Shaping a minibinder for sorting nexin-3

A phenylalanine sits near the end of a strand in sorting nexin-3, between a proline-containing loop and a glutamate, and the 63-residue minibinder followed here gathers several side chains around it.

The target, from Protostomia, is: MTTPTATARISSKKQTLEDAYSPPANFLEIDVSDPQTHGVAKKRYTDYEVRMKTNLPVFKLKESGVRRRYSDFEWLRNELERDSKIVVPPLPGKAFKRQLPFRGDDGIFEDEFIEDRRKGLEQFVNKVAGHPLAQNEKCLHMFLQEPVIDKNYVPGKIRTT

The starting binder is: QSRRVRIIFWNPKGRQYTVYLLLDENDKVERVESFEGFTVPKGVSKEEAIEILAKQIKELYKQ

Predicted structure:
Amino acid sequence: MTTPTATARISSKKQTLEDAYSPPANFLEIDVSDPQTHGVAKKRYTDYEVRMKTNLPVFKLKESGVRRRYSDFEWLRNELERDSKIVVPPLPGKAFKRQLPFRGDDGIFEDEFIEDRRKGLEQFVNKVAGHPLAQNEKCLHMFLQEPVIDKNYVPGKIRTT
Amino acid sequence: QSRRVRIIFWNPKGRQYTVYLLLDENDKVERVESFEGFTVPKGVSKEEAIEILAKQIKELYKQ
């Protein structure tokens, strides 16, 4: 608000300067990267960094980076299947679970498996987060933005009233 | 080694556009892939490409 006095100028308000400078188109970028394996023996697990950058107003953060393991993606998929009207895309690990017996448990820590899973998880989250109905779901926002997911949350939409 | 980044854009009427940027080792754009055929100057950064595309897409279906 830099107009000195609203009444002193004639005011063909060329609308405020903010109106003349409409914001650019909204965008959403999400990647899944940096696989890391943690723990030893039977407690081993792999997680990934899920990074988001966006100017969409519905997201609280413009940039986020959280660590998520496969079971976190499963949680998101299950919550969306229960609570949304979207056709939720498949997760990559489903097929691997059927193949696990021929290679034993150590196969899930091989680089080829970890990278194949990374690609599928990235495709999954991009398809979900790009969907306008999913963007209203609390579970998606928690998944992308909260450092720790409270899986006992109260399900629902991001503000509808 | 190039890498591929997917970005979703929305125009002012809420129509969605998906764009892929193929980036070189310095995060500079080598190629843009989209159904609509959007382009950016070769060699711009990822951030510059997003700004350019967002301005182009903002003007689509302008009333």
């Amino acid at each position: 608000m830099t107009t000195p006095t609203a009444t002193a100028r004639i005011s063909s308000k060329k609308q405020t300067l903010e109106d003349a400078y409409s914001p650019p188109a909204n965008f959403l970028e999400i990647d899944v990267s940096d696989p890391q394996t943690h723990g030893v023996a039977k407690k081993r697990y792999t997680d990934y960094e899920v990074r988001m950058k966006t100017n969409l107003p519905v997201f609280k953060l413009k940039e986020s980076g959280v660590r998520r393991r496969y079971s976190d993606f499963e949680w998101l998929r299950n919550e969306l299947e229960r609570d949304s009207k979207i056709v939720v895309p498949p997760l990559p690990g489903k097929a691997f679970k059927r193949q696990l017996p021929f290679r034993g448990d150590d196969g899930i820590f091989e680089d080829e498996f970890i990278e194949d899973r990374r690609k599928g998880l990235e495709q999954f989250v991009n398809k979900v987060a790009g969907h306008p109905l999913a963007q209203n779901e609390k579970c998606l926002h928690m998944f992308l933005q909260e450092p720790v997911i409270d899986k006992n949350y109260v399900p629902g939409k991001i503000r509808t009233t | 080694q190039s890498r591929r980044v997917r970005i979703i854009f929305w125009n002012p009427k809420g129509r969605q556009y998906t764009v892929y940027l193929l980036l070189d080792e310095n995060d500079k754009v080598e190629r843009v892939e989209s159904f609509e055929g959007f382009t950016v100057p070769k060699g711009v950064s990822k951030e510059e490409a997003i700004e350019i595309l967002a301005k182009q897409i903002k003007e689509l279906y302008k009333q």

All structures and binding effects here are model predictions, and experiments might show something different.

That phenylalanine is the target's F27. The binder's first strand runs alongside it, making backbone hydrogen bonds to target N26 and L28. Binder I7, F9, W10 and I50 all rest against F27, and the binder's helix continues to the target loop spanning S22 to A25. Each mutant is made from the current lead, the best design so far, and compared with it.

1. I8V shortens a residue in the binder's first strand whose backbone hydrogen-bonds to target L28. Predicted affinity is far lower than for the starting design, which remains the lead. The model cannot place the mutant reliably. Valine offers the same backbone groups, so the hydrogen bond alone does not explain this; the larger side chain may help to seat the strand.

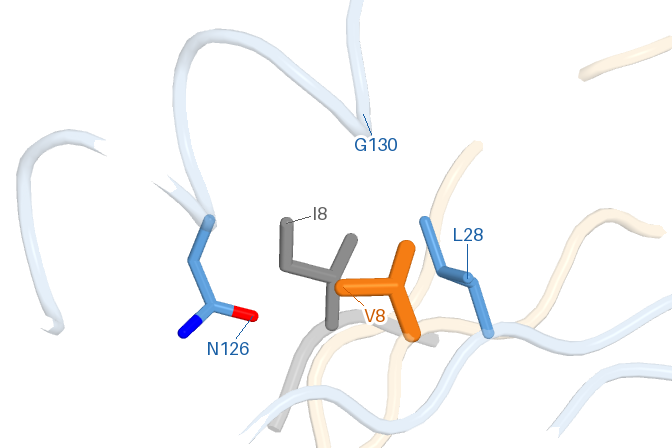
I8V near target L28, N126 and G130, with the old side chain gray, the new one orange and target residues blue. Only one of the repeated predictions is pictured each time, with dashes for its possible hydrogen bonds; the description keeps to bonds found in a majority of the models.

2. I50W puts the largest aromatic side chain on the binder's helix, where isoleucine leans on target F27. The mutant is predicted to bind much less strongly than the current lead and is dropped. No dependable binding mode emerges. With several binder residues already around F27, there is probably little room for a different shape.

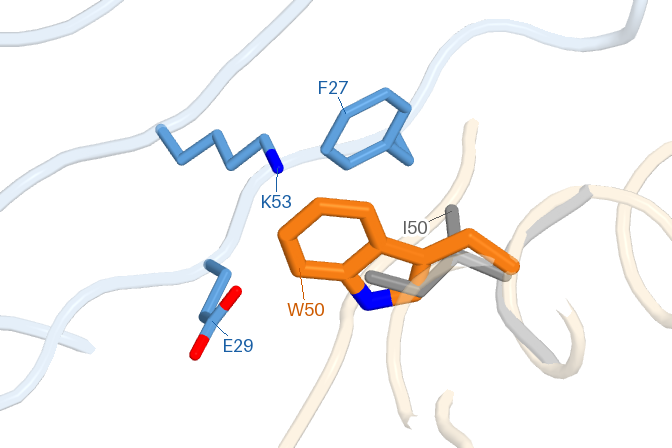
I50W overlaid on the earlier pose, with target F27, E29 and K53.

3. E47D trims one carbon from a helix residue that forms a salt bridge with target K53. By the model's reckoning, this mutant is a stronger binder, and it becomes the current lead. D47 keeps the same salt bridge. A shorter, less flexible side chain may give up less freedom on pairing with the lysine, though the contacts show no difference.

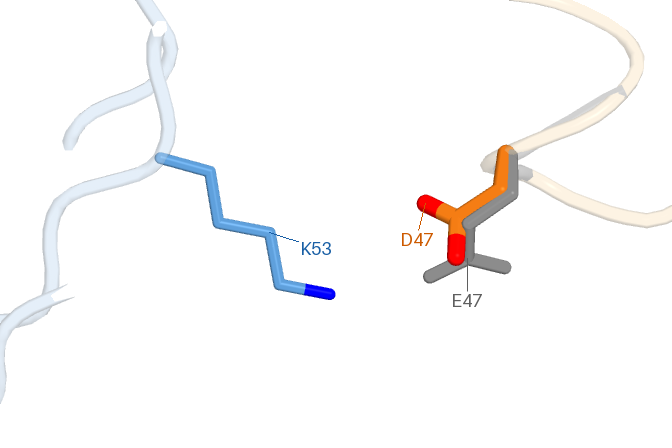
E47D and target K53, with the old binder overlaid on the new pose.

4. E59R reverses a charge near the end of the binder's helix, where glutamate has no lasting contact with the target. Introduce it and predicted binding improves, so it joins D47 in the lead. R59 forms a salt bridge with target D19. A long, positive side chain plausibly suits this acidic stretch, which also includes target E18.

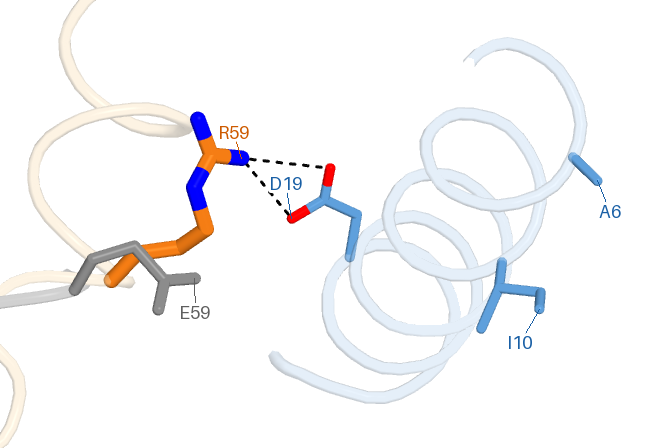
E59R with target A6, I10 and D19.

5. R6L swaps a charged residue for a hydrophobic one in the first strand, where arginine lies against target N126. The computed verdict is strongly detrimental, and the lead keeps R6. The mutant has no trustworthy pose, so its contacts cannot tell us why leucine fares badly in this background.

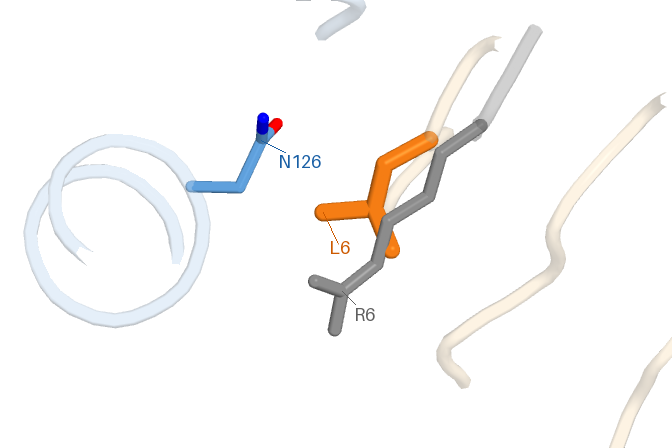
R6L beside target N126.

6. R3A, D47E, I50T and K58Q arrive together. In the lead, binder R3 sits near the like-charged target R51, D47 pairs with target K53, and I50 touches target F27. Binder K58 makes a salt bridge to target D19, hydrogen-bonds to D19 and S22, and lies along P24 and A25. The mutant's predicted affinity appears far lower, and the set is discarded. The model finds no convincing complex. Reversing E47D probably costs something, as might losing hydrophobic bulk at 50 or charge at 58, but the blame cannot be divided.

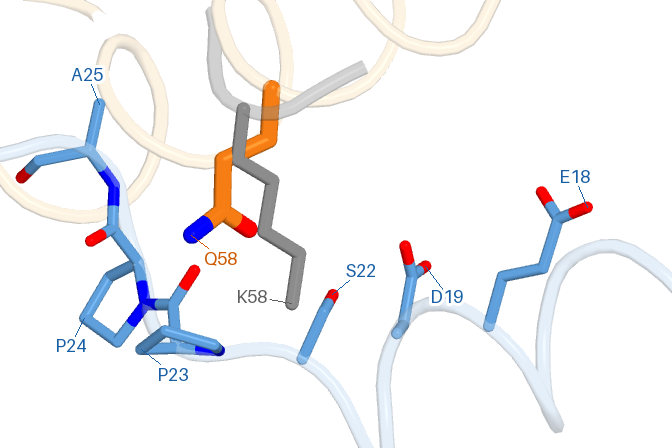
K58Q overlaid on the earlier pose, with target E18, D19 and S22 through A25.

7. A54I enlarges a small helix residue that touches target A25 and shares a backbone hydrogen bond with it. Predicted affinity is far below that of the current lead, which stands. I54 reaches target F27 but loses A25. Binder R6 also leaves target N126, and binder Q16 and K58 lose their hydrogen bonds to the backbones of target G130 and S22. Isoleucine branches right beside the backbone, and that may push the helix off the loop.

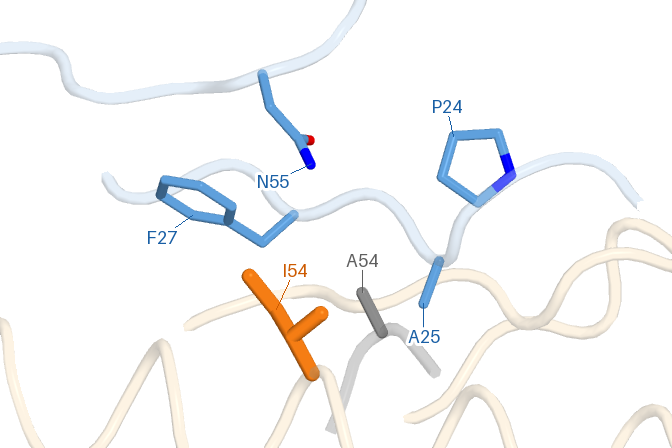
A54I with target P24, A25, F27 and N55.

8. R59Q replaces the binder arginine that pairs with target D19 with a neutral, polar residue. The mutant is expected to bind less strongly than the lead, so R59 stays. Q59 makes no persistent target contact, just like the original glutamate. Together, the three residues suggest that positive charge with enough reach is what helps here.

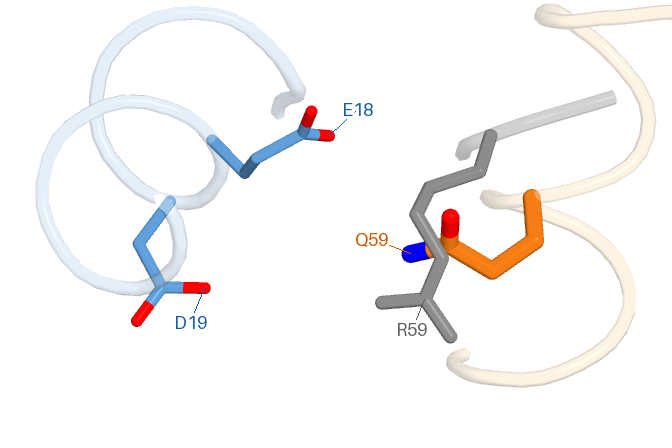
R59Q with target E18 and D19.

9. K58R keeps the charge on the binder residue that engages target D19, S22, P24 and A25. The model rates this mutant a weaker binder, and the lead retains lysine. R58 preserves the D19 salt bridge, the bond to the S22 backbone and the packing along the loop, but loses the hydrogen bonds to the D19 backbone and the S22 side chain. Lysine's compact tip may fit this cluster of oxygens better than arginine's broad, flat one.

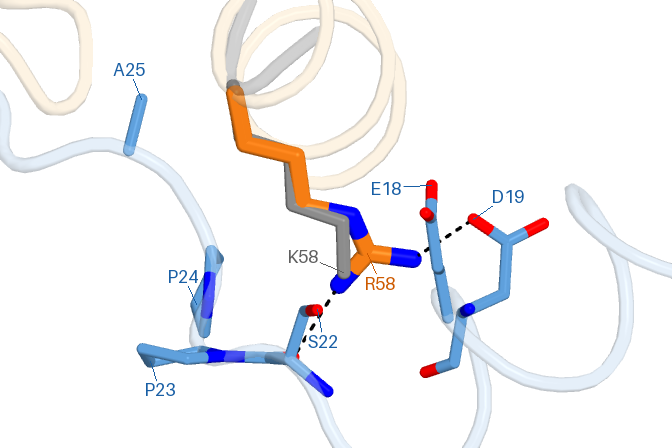
K58R with target E18, D19 and S22 through A25.

10. I7Y places an aromatic ring in the first strand, where isoleucine nestles against target F27 and E29. What follows is a steep decline in predicted binding, and the lead is unchanged. The mutant cannot be positioned with any confidence. Tyrosine is likely too bulky for the space and could disturb the pairing of the strands.

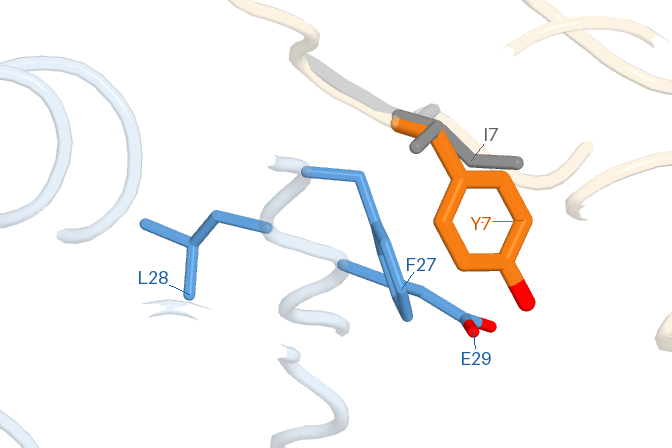
I7Y overlaid on the earlier pose, with target F27, L28 and E29.

11. I57V removes a single carbon from a helix residue in contact with target A25. The model judges it highly detrimental, so I57 stays. No reliable pose is found. The missing carbon may support the contact or the binder's own core, and valine is also less comfortable in a helix, but the contacts cannot separate these explanations.

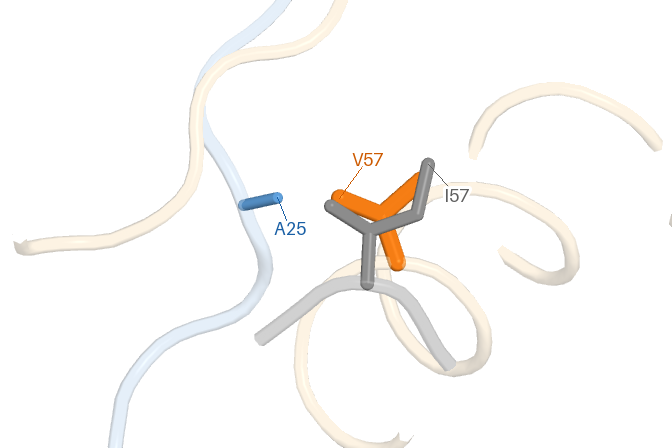
I57V beside target A25.

12. Q16N shortens a side chain on the binder's second strand that hydrogen-bonds to the backbone of target G130. Affinity looks far lower in the prediction, and the mutation is left behind. The placement of the mutant is uncertain. Asparagine carries the same amide but may be too short to deliver it to G130.

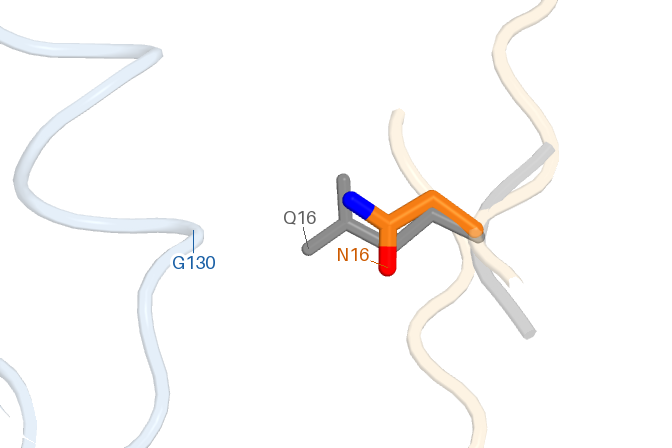
Q16N overlaid on the earlier pose, with target G130.

13. R3Q neutralizes the first-strand arginine that lies close to the positively charged target R51. Modelled affinity is far lower than the current lead's, so R3 remains. The model settles on no clear pose. Removing an apparent repulsion would ordinarily be expected to help, and the contacts do not explain the result.

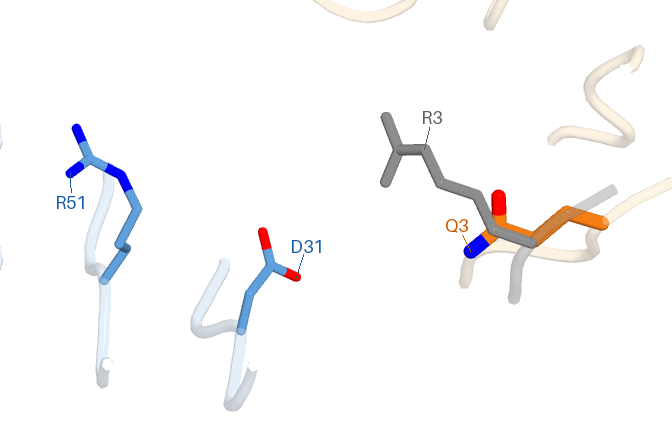
R3Q with target D31 and R51.

14. A54L puts leucine at the helix position where alanine touches target A25 and bonds to its backbone. This mutant is predicted to bind more strongly and becomes the current lead. L54 contacts target A25, N26 and F27, while binder P12 now meets target P23. The backbone bond to A25 goes, as do the same R6, Q16 and K58 contacts lost with A54I, so those losses alone cannot account for that earlier result. Leucine branches one carbon farther out, which probably lets it reach F27 while staying against the loop.

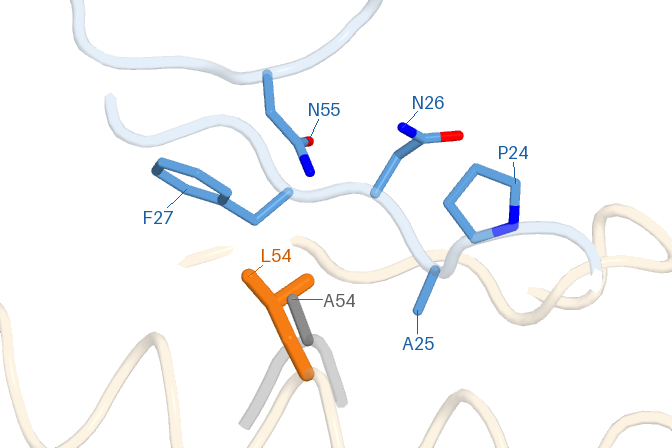
A54L with target P24, A25, N26, F27 and N55.

15. I50M trades the branched helix residue on target F27 for a flexible, unbranched one. By the model's estimate, the mutant is a much weaker binder, and the lead keeps I50. There is no credible pose to inspect. Since methionine and tryptophan both fare poorly, the position seems to need isoleucine's compact shape as well as its hydrophobicity.

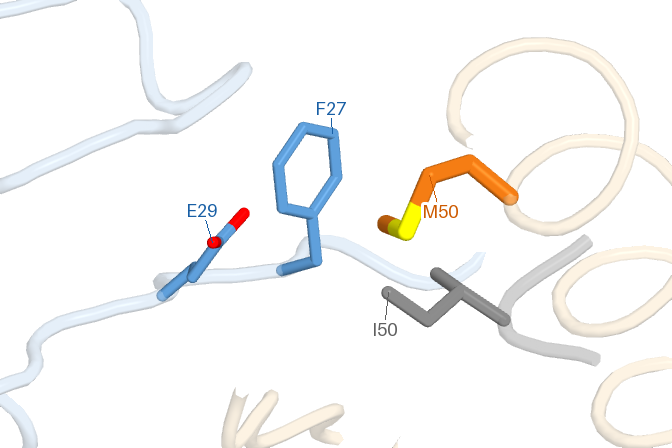
I50M with target F27 and E29.

16. K46V changes a helix lysine that lies against target E29 and forms a salt bridge with it, while also sitting near the like-charged target R51. Make this swap and predicted binding falls sharply, leaving the lead as it is. The complex is no longer well defined. Valine can neither pair with E29 nor hydrogen-bond to it, and losing a polar partner for that glutamate likely outweighs any relief near R51.

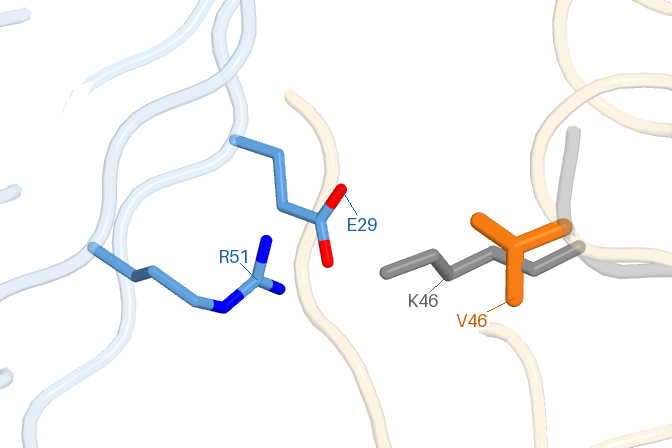
K46V overlaid on the earlier pose, with target E29 and R51.

17. R6L, I8L, N11D and K46H are made together. In the lead, binder R6 only grazes target E29, N126 and K127, I8 bonds to target L28 through the backbone, N11 has no regular target contact, and K46 pairs with target E29 near R51. Predicted affinity appears higher, and all four mutations enter the lead. L6 rests on N126, L8 keeps the backbone bond, D11 still has no stable contact, and H46 hydrogen-bonds to E29 without the like-charge encounter with R51. Binder Q16 regains target G130, while binder I57 leaves target A25 and binder R3 is again near R51. No single mutation can take the credit. R6L fares badly alone in an earlier lead, so its effect seems to depend on the surrounding sequence.

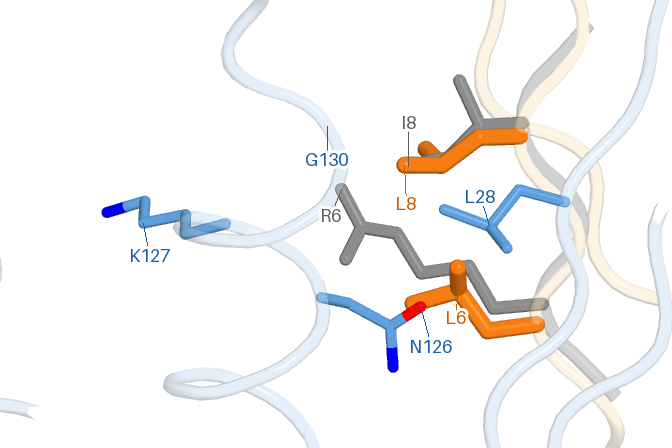
I8L and R6L with target L28, N126, K127 and G130.

That mutant is the best design overall, carrying R6L, I8L, N11D, K46H, E47D, A54L and E59R. It is predicted to bind far better than the starting design, with a confidently modelled interface.

Its sequence is: QSRRVLILFWDPKGRQYTVYLLLDENDKVERVESFEGFTVPKGVSHDEAIEILLKQIKRLYKQ

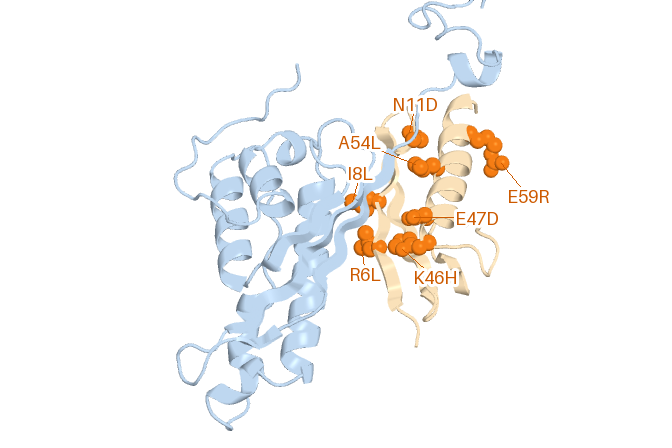
The final complex, with the target pale blue, the binder pale orange and side chains that differ from the start as orange spheres.

For this target, the predictions favor a binder strand paired with N26 and L28 through the backbones of binder positions 10 and 8, with closely fitted hydrophobic side chains around target F27. Binder I7, F9, I50 and L54 supply that fit, while W10 spans from F27 to target L56 and G130. F9 and W10 are never varied, so their importance is inferred from contacts alone.

Around the edges, the model prefers a polar partner for target E29 at binder position 46, aspartate at 47 for target K53, and glutamine at 16 to reach target G130. It also favors K58 and R59 near the target's acidic stretch, although their salt bridges to D19 are absent from the final complex. There, binder K58 rests on target S22, K62 pairs with target E18, and P12 and Y61 touch target P23.

The predictions argue against large aromatics at binder positions 7 and 50, methionine at 50, isoleucine at 54, valine at 46, and shorter side chains at 8, 16 and 57. They also warn against removing R3 merely because it lies near another positive charge. At this site, even side chains of the same size and chemistry can have opposite predicted effects, so shape deserves as much attention as hydrophobicity or charge.